Engineer: The target is high-potential iron-sulfur protein: MTSRREFIQIVPLAGAALFTGRSAMAAPVDEKDPQAVALGYVADAAKADKAKYKQFVAGSHCGNCALFQGKPTDATGNCPLFAGKQVNNKGWCSAWAKKA

The starting antibody Fv, numbered sequentially along each chain, is: VH: QVQLVQSGAEVKKPGASVKVSCKASGYTFTDFAISWVRQAPGQGIEWMGWIDPGNGDTNYAQKVQGRVTMTTDRSTSTAYMDLRSLRSDDTAVYYCARSILFHLLGLLIVSGFHVWGQGTTVTVSS VL: DVVMTQSPLSLPVTLGQPASISCRSSQSIDDLFAAVSLNWFQQRPGQSPRRLIYKASPDNSGVPDRFSGSGSGTDFTLKISRVEAEDVGFYYCMQSLESPPTFGGGTKVEIK

Predicted structure:
Amino acid sequence: MTSRREFIQIVPLAGAALFTGRSAMAAPVDEKDPQAVALGYVADAAKADKAKYKQFVAGSHCGNCALFQGKPTDATGNCPLFAGKQVNNKGWCSAWAKKA
Amino acid sequence: QVQLVQSGAEVKKPGASVKVSCKASGYTFTDFAISWVRQAPGQGIEWMGWIDPGNGDTNYAQKVQGRVTMTTDRSTSTAYMDLRSLRSDDTAVYYCARSILFHLLGLLIVSGFHVWGQGTTVTVSS
Amino acid sequence: DVVMTQSPLSLPVTLGQPASISCRSSQSIDDLFAAVSLNWFQQRPGQSPRRLIYKASPDNSGVPDRFSGSGSGTDFTLKISRVEAEDVGFYYCMQSLESPPTFGGGTKVEIK
Repeated sequence: MTSRREFIQIVPLAGAALFTGRSAMAAPVDEKDPQAVALGYVADAAKADKAKYKQFVAGSHCGNCALFQGKPTDATGNCPLFAGKQVNNKGWCSAWAKKA
Repeated sequence: QVQLVQSGAEVKKPGASVKVSCKASGYTFTDFAISWVRQAPGQGIEWMGWIDPGNGDTNYAQKVQGRVTMTTDRSTSTAYMDLRSLRSDDTAVYYCARSILFHLLGLLIVSGFHVWGQGTTVTVSS
Repeated sequence: DVVMTQSPLSLPVTLGQPASISCRSSQSIDDLFAAVSLNWFQQRPGQSPRRLIYKASPDNSGVPDRFSGSGSGTDFTLKISRVEAEDVGFYYCMQSLESPPTFGGGTKVEIK
């Protein structure tokens, strides 16, 4: 068993490649990441480039996207297009799909 | 809960038609596509096509193109798969499954398949 | 059409031991697309297929944490770290990146 001092000294870093299954240890998606740029990801759907992405649907955001793997009320959640990172509930990307 | 409930088993003769229903509940019917697949006895799974109840668009597997029509009735939240000119090799369990259609870098991706109907056995024999 | 080739076709396993199922696609699948377009399904005897969620959270949304999927390019693997009796059945991979979606031929998992 790891000592308390070792556990305390090993503070989980946002963005680390550790896979623990705990969402609190996953880094948020950076809008400047190449994958985020490719999909037009923004952390706030109000900032979506609607001129470039004419498919934008009013009211759409990650929290109501069919790919969002969190509860609708979670502030962040996993998305398979951004494996290992968390998308913002209020965010948006060009791959948005309706969720019931 | 999200649920897909299919119509009962069918026994048909070669040359006849069959229409299988798939009633959806627990979600907004027009928000998701419905895919149809089939599984012949002792065999793998073959995709037949999808329908988007939001706009009526369909896409059919080439193998059944010309013999299949997929439709929906929004008022009953029900999808239908009509397969005509039946042959003995159409004997299979037919499934509907809820699908997600979205664009990723210009490609239309068919995904989802989280919820499946219970299956409908169609037997085609003389 | 993209051909999905599974191996083995039959996989006898011992309870509590690991199991591994391979799936190979005839075309490369870019890692960006794999998580949404390369999928695994379990079909227990007499039941409809059910999707096994690749990289599902260990907080119990989806499959048990003993299931994992991995791979890139043309080679994909489903692993069961400790086989349980309820894992008996058929397993299928499927690609849906290229139309039409295509399934592997299936792998029968059975207890020795």

Analyst: All structures and binding effects here are computed predictions, not experimental measurements.

Engineer: The first step makes heavy-chain H114D and light-chain S99G, where neither old residue steadily touches the target. What does that do to predicted affinity?

Analyst: Reduces it, so the start remains the running best. The variant has no reliable pose, and the old contacts don't explain the loss.

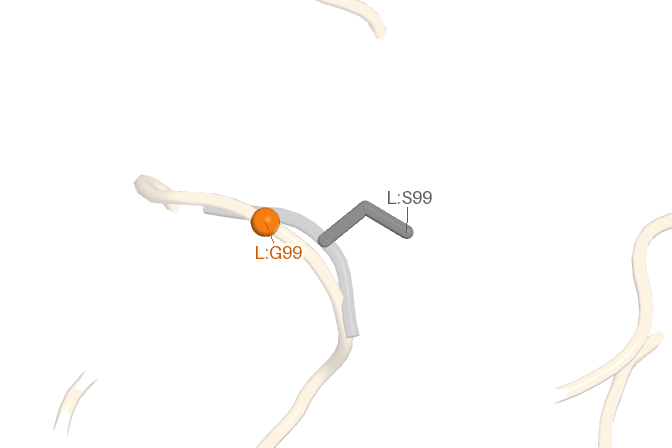
Light-chain S99G on the earlier pose, old side chain gray and new orange, with no target residue (blue elsewhere) close enough to draw. Each close-up shows one of several predicted models, with close polar atoms joined by dashes; the text counts only contacts that most of the models share.

Engineer: Next come heavy-chain D31Y and H103L with light-chain V36F and S57K. Heavy-chain Asp31 forms a salt bridge with target Lys98, and heavy-chain His103 grazes target Ser94 and Ala95. Light-chain Val36 rests against target Leu67, Pro80 and Leu81, while light-chain Ser57 has no steady contact. Is this predicted to bind less well?

Analyst: Yes, less well, and its placement is uncertain. Tyrosine cannot keep the salt bridge, which may contribute.

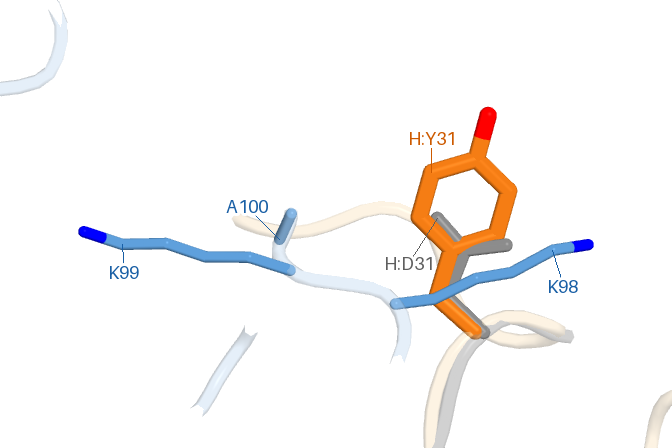
Heavy-chain D31Y on the earlier pose, beside target Lys98, Lys99 and Ala100.

Engineer: Light-chain A35Y and V36F replace the alanine on target Pro80 and the valine on target Leu67, Pro80 and Leu81. Is the computed effect on affinity positive, negative, or null?

Analyst: Negative, with no dependable pose. This hydrophobic patch may suit small side chains better than aromatic rings.

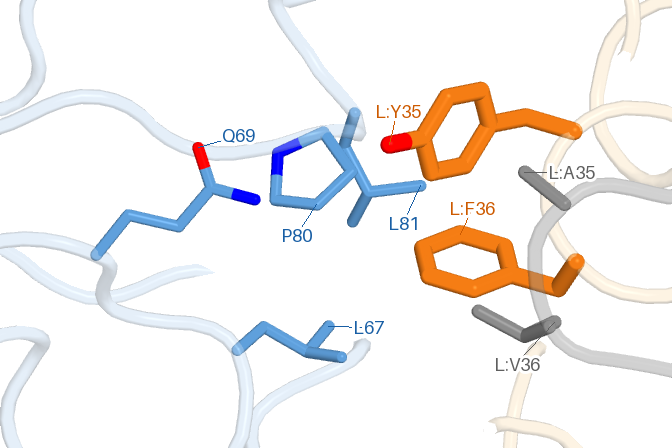
Light-chain V36F and A35Y with target Leu67, Gln69, Pro80 and Leu81.

Engineer: Take heavy-chain L104I with light-chain L32V, A35H and S57T. Heavy-chain Leu104 sits against target Leu81. In the light chain, Leu32 brushes target Gln35, Leu39 and Leu81, Ala35 meets target Pro80, and Ser57 has no steady partner. Is the variant expected to bind worse?

Analyst: Yes, worse, and its contacts are unclear. Isoleucine branches nearer the backbone and histidine outgrows alanine, so either could spoil a close fit.

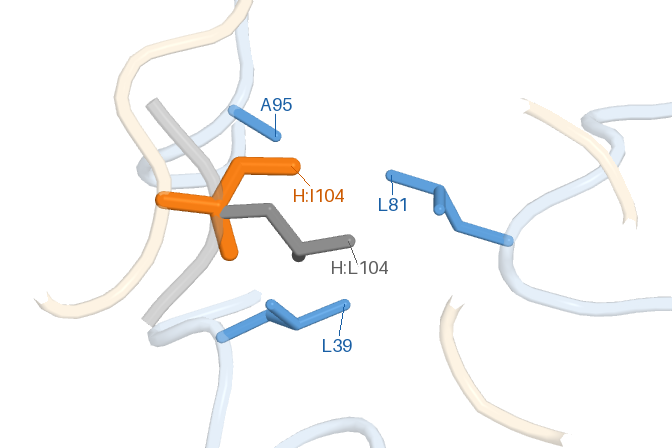
Heavy-chain L104I on the earlier pose, with target Leu39, Leu81 and Ala95.

Engineer: Heavy-chain F32H and L105V alter the ring against target Lys99 and Ala100 and the leucine against target Leu39. What happens to modelled affinity?

Analyst: It falls, and no convincing pose emerges. Histidine is more polar and valine shorter, so both plausibly give up nonpolar contact.

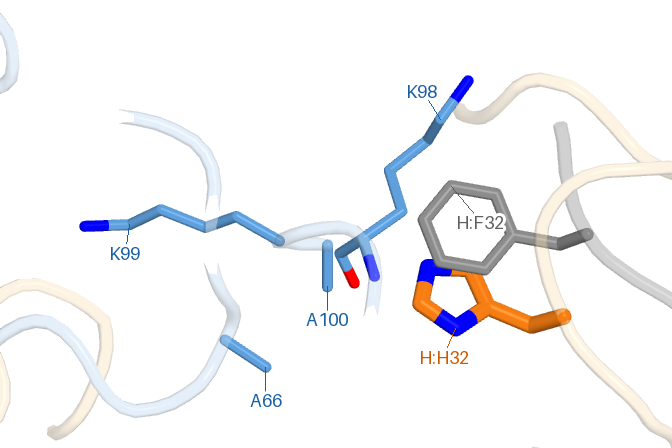
Heavy-chain F32H with target Ala66, Lys98, Lys99 and Ala100.

Engineer: Heavy-chain L105V, at the contact with target Leu39, now joins light-chain K55L and P58Y, at positions without steady contacts. Is predicted binding weaker than for the running best?

Analyst: Yes, weaker, with no trustworthy pose. Shortening heavy-chain Leu105 is a suspect again, though it isn't isolated.

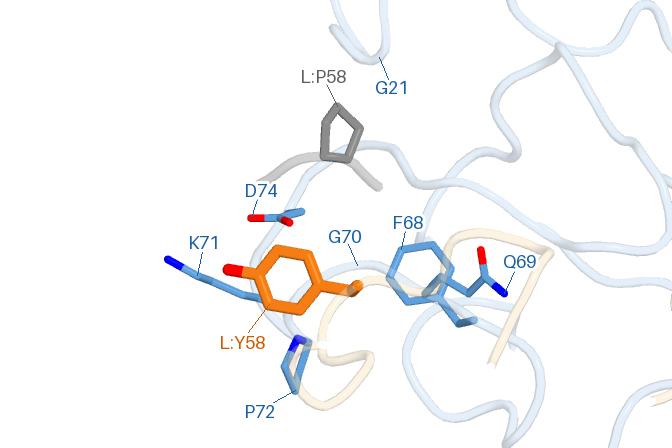
Light-chain P58Y on the earlier pose, near target residues including Gln69, Gly70 and Lys71.

Engineer: Consider light-chain L32W, A35W and P58Q. The leucine skims target Gln35, Leu39 and Leu81, the alanine meets target Pro80, and the proline has no regular partner. Which way does predicted affinity move, if at all?

Analyst: Down, so the start still stands. The pose is unresolved, but two tryptophans may crowd CDR-L1.

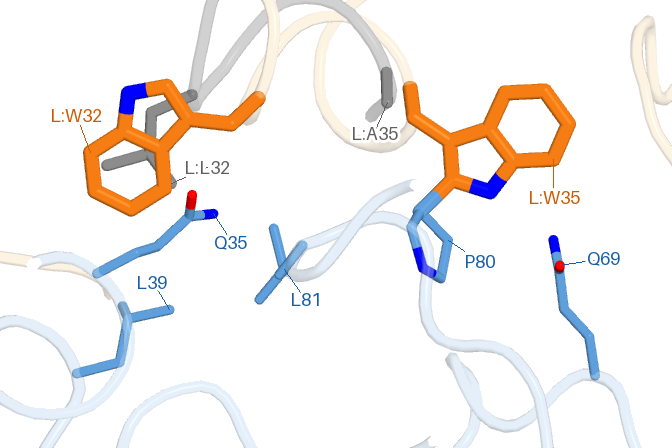
Light-chain L32W and A35W with target Gln35, Leu39, Gln69, Pro80 and Leu81.

Engineer: Heavy-chain L101E and V110H come with light-chain A56G. None of the old residues steadily contacts the target. Should we expect worse binding?

Analyst: No, it is predicted to bind better, and all three enter the running best. The pose shifts, with heavy-chain Glu101 just reaching target Ala97, light-chain Gly56 grazing target Gln69, and heavy-chain His110 making no steady contact. Such light touches explain little, though the loops may sit more favorably.

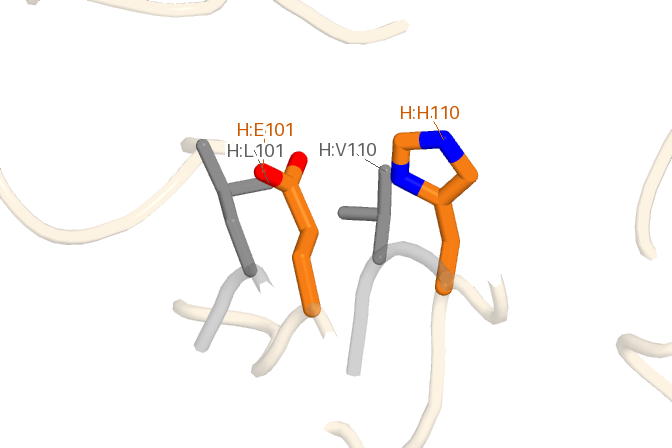
Heavy-chain L101E and V110H, with no target residue close enough to draw.

Engineer: On that background, heavy-chain S99G and L107R change two CDR-H3 residues without lasting contacts. What do they do to computed affinity?

Analyst: Raise it, and both carry forward. Neither new residue steadily touches the target, but the pose moves and light-chain Asp59 settles against target Gln69. The benefit may be indirect, perhaps through glycine's backbone freedom.

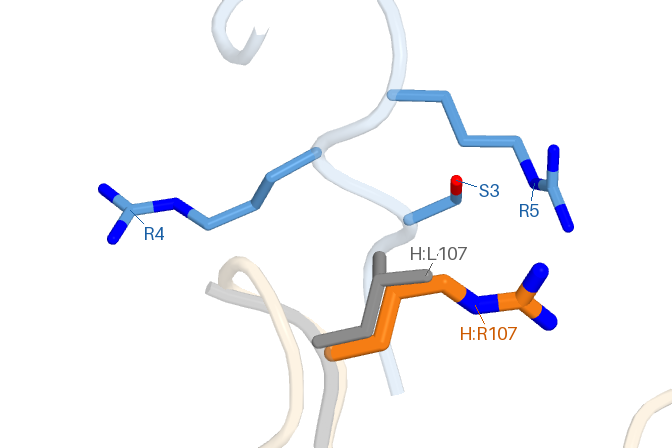
Heavy-chain L107R near target Ser3, Arg4 and Arg5, with the old binder laid onto the new pose.

Engineer: This step combines heavy-chain L108Y with light-chain D31T and Y54A. Only the framework tyrosine has a steady contact, against target Leu67. Is the variant modelled to bind less well?

Analyst: Yes, less well, so it is dropped. In a shifted pose, light-chain Thr31 meets target Pro12, and light-chain Ala54 brushes target Phe19, Thr20 and Gln69. Light-chain Val36 and Asp59 lose their packing against target Leu81 and Gln69 respectively, and light-chain Asn60 loses a hydrogen bond to the target's Gly70 backbone. Removing the ring may unseat the light chain.

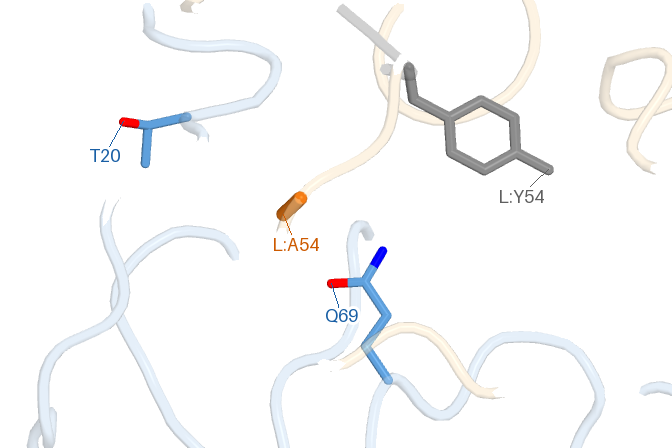
Light-chain Y54A near target Thr20 and Gln69, with the old binder laid onto the new pose.

Engineer: Now take heavy-chain G54D and G112Q with light-chain S57T and P101I. The serine grazes target Gln69, and the others lack steady contacts. Is the predicted effect on affinity positive, negative, or null?

Analyst: Positive, and all four join the running best. Heavy-chain Gln112 hydrogen-bonds to the target's Ala66 backbone, light-chain Thr57 still grazes target Gln69, and the other two gain no steady partner. Light-chain Tyr54 and Asp59 stop packing against target Leu67 and Gln69, and light-chain Asn60 loses its bond to target Gly70. The glutamine's amide offers a bond that glycine has no side chain to make, a plausible but unisolated source of the gain.

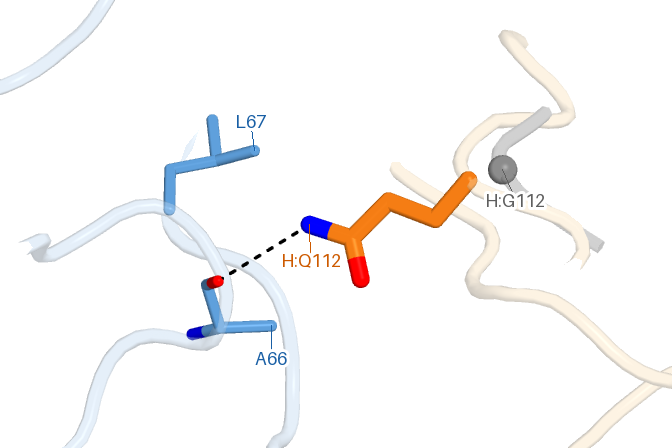
Heavy-chain G112Q with target Ala66 and Leu67.

Engineer: Light-chain G56V and P58N replace a glycine that skims target Gln69 and a proline that now lies against it. Is binding expected to be worse?

Analyst: No, about equal, and the running best stays. Both new residues touch target Gln69 lightly, suggesting that this edge tolerates some variety.

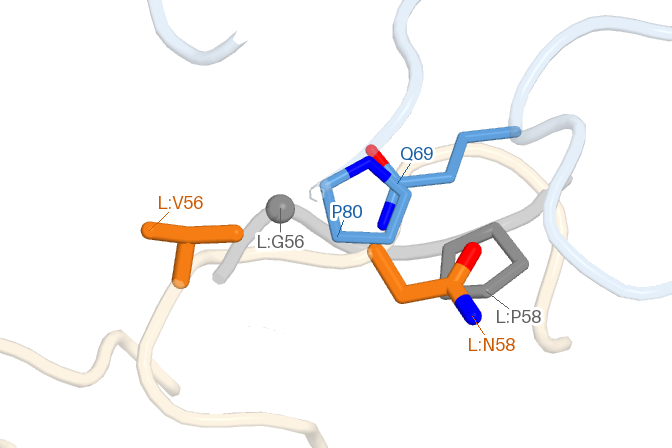
Light-chain P58N and G56V with target Gln69 and Pro80.

Engineer: Heavy-chain F32L, I100L, L104I and L105Y change, in order, the contacts with target Lys98 and Ala100, with Ala66, with Leu81, and with Ala38 and Leu39. What happens to predicted affinity?

Analyst: It drops sharply, leaving no credible pose. The replacements are largely hydrophobic too, so shape probably matters as well as greasiness.

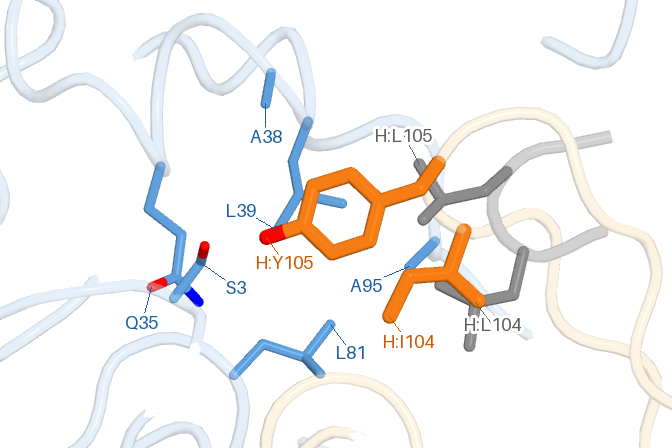
Heavy-chain L105Y and L104I near target residues including Ala38, Leu39 and Leu81.

Engineer: Another heavy-chain set is F32I, I100L, F102Y and L104F. Heavy-chain Phe102 lies against target Leu67, Ala95 and Ala97, while the others cover target Lys98, Ala100, Ala66 and Leu81. Is this computed to bind less well?

Analyst: Yes, far less well, without a settled pose. An added hydroxyl may be costly in a nonpolar site, but the other three mutations could matter as much.

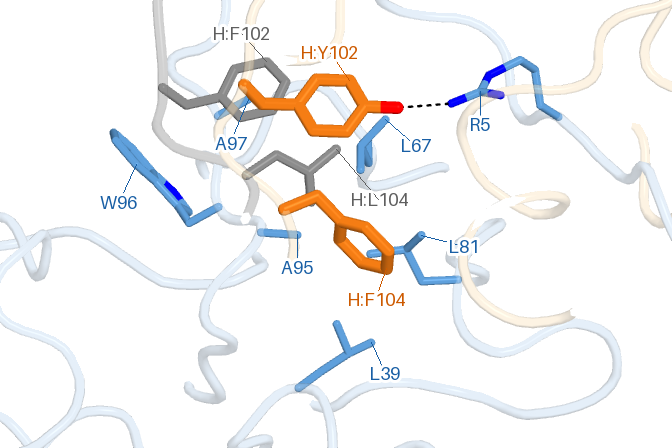
Heavy-chain F102Y and L104F near target residues including Leu67, Leu81, Ala95 and Ala97.

Engineer: Heavy-chain D31G and F102M replace the salt bridge to target Lys98 and the ring on target Leu67, Ala95 and Ala97. Alongside them, light-chain V36W and P58L alter contacts with target Leu67, Pro80, Leu81 and Gln69. What is the modelled effect on affinity?

Analyst: Strongly negative, and the new contacts can't be trusted. Lost charge pairing, lost aromatic packing and an oversized tryptophan are all possible causes.

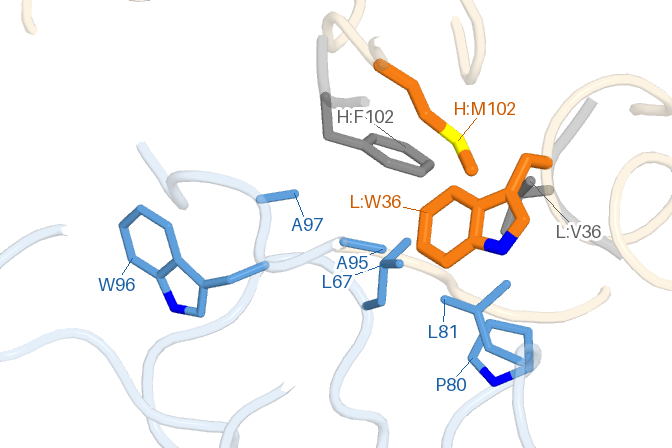
Light-chain V36W and heavy-chain F102M on the earlier pose, near target Leu67, Pro80, Leu81 and Ala95 to Ala97.

Engineer: Heavy-chain L105E replaces the leucine on target Ala38 and Leu39, and light-chain K55N replaces a lysine whose backbone hydrogen-bonds to target Gln69. Is the variant predicted to bind worse?

Analyst: Yes, far worse. The pose shifts, and the asparagine keeps the backbone bond, while the glutamate only brushes target Ala38 and Leu39. A charge against that nonpolar helix surface is the likelier culprit, though the mutations aren't separated.

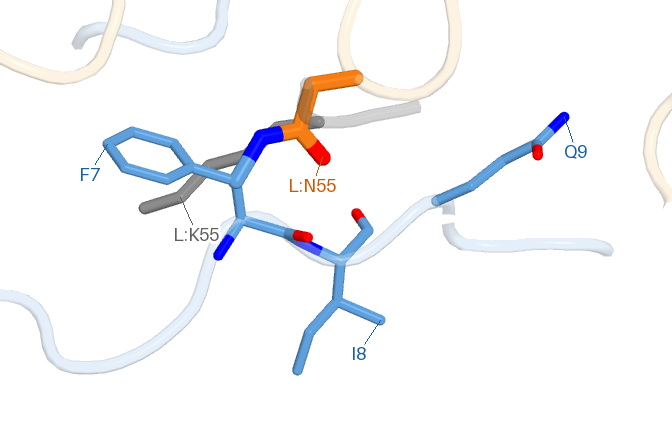
Light-chain K55N near target Phe7, Ile8 and Gln9, with the old binder laid onto the new pose.

Engineer: Heavy-chain Y27S, L104K and L105I replace a tyrosine now just grazing target Ala100 and the leucines on target Leu81, Ala38 and Leu39. What do they do to expected affinity?

Analyst: Reduce it greatly, with no reliable placement. Lysine's charge and isoleucine's different branching may both suit this hydrophobic surface poorly.

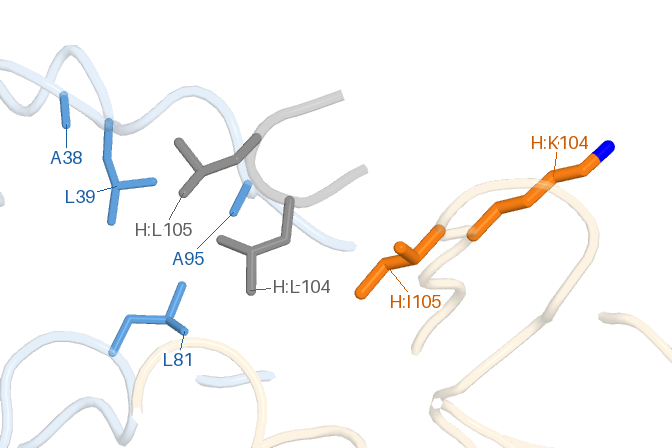
Heavy-chain L104K and L105I on the earlier pose, with target Ala38, Leu39, Leu81 and Ala95.

Engineer: Heavy-chain Y27K changes that same tyrosine by target Ala100, together with light-chain D59S. The aspartate shares a backbone-to-backbone hydrogen bond with target Gln69, leans on target Lys71 and sits near the like charge of target Asp74. Is predicted binding weaker?

Analyst: No, about the same, so the running best stays. The lysine has no steady contact, and the serine bonds to the target's Gln69 backbone. Heavy-chain Phe102 trades target Ala95 for Ala66, and heavy-chain His114 gains target Ala100, while heavy-chain Phe32 and Leu104 lose target Lys98 and Leu81 respectively. Relieved repulsion and new packing may offset those losses.

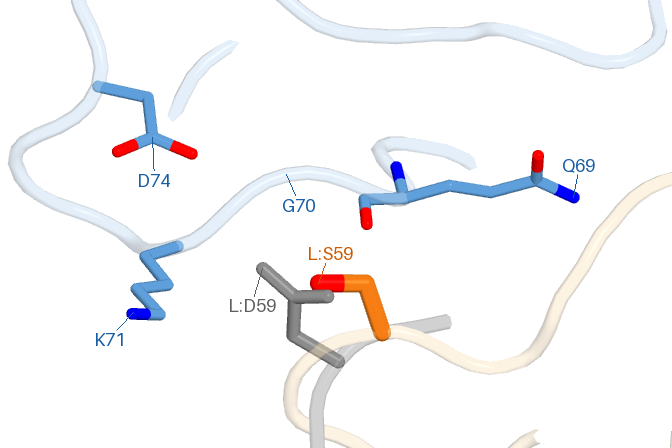
Light-chain D59S with target Gln69, Gly70, Lys71 and Asp74.

Engineer: Which design is best overall?

Analyst: The one carrying heavy-chain G54D, S99G, L101E, L107R, V110H and G112Q with light-chain A56G, S57T and P101I. It is predicted to bind far better than the start, with a confidently modelled interface: VH: QVQLVQSGAEVKKPGASVKVSCKASGYTFTDFAISWVRQAPGQGIEWMGWIDPDNGDTNYAQKVQGRVTMTTDRSTSTAYMDLRSLRSDDTAVYYCARGIEFHLLGRLIHSQFHVWGQGTTVTVSS VL: DVVMTQSPLSLPVTLGQPASISCRSSQSIDDLFAAVSLNWFQQRPGQSPRRLIYKGTPDNSGVPDRFSGSGSGTDFTLKISRVEAEDVGFYYCMQSLESPITFGGGTKVEIK

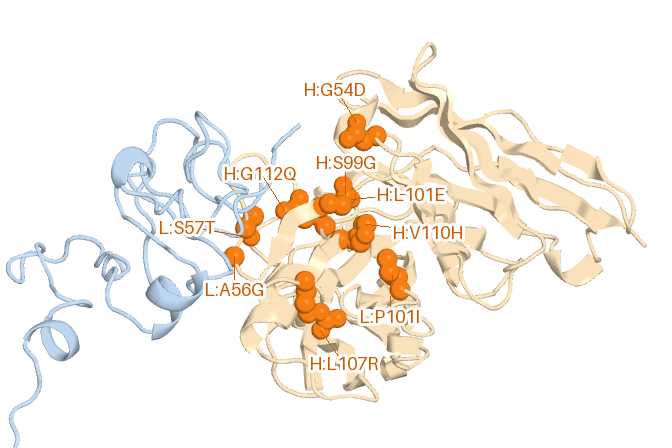
The final complex, target pale blue and binder pale orange, with side chains that differ from the start as orange spheres.

Engineer: What does this target want from a binder?

Analyst: The predictions favor closely fitted hydrophobic side chains. In the heavy chain, that means Ile100 on target Ala66, Phe102 on target Leu67, Ala95 and Ala97, Leu104 on target Leu81, Leu105 on target Ala38 and Leu39, and Phe32 on target Lys98 and Ala100. Light-chain Leu32 and the small Ala35 and Val36 cover the target's Leu67, Pro80 and Leu81 patch.

Around these, they favor an acid at heavy-chain 31 for target Lys98 and a hydrogen-bonding glutamine at heavy-chain 112 for the target's Ala66 backbone. Light-chain Lys55 and Asp59 hold target Gln69 through their backbones, and light-chain 56, 58 and 59 tolerate some change.

They disfavor bulky rings at light-chain 35 and 36, charge or altered branching at heavy-chain 104 and 105, and replacing either contacting phenylalanine, although every mutation comes in a group, so individual blame is inferred. All the predicted gains come from keeping the hydrophobic core and changing positions with little or no prior target contact.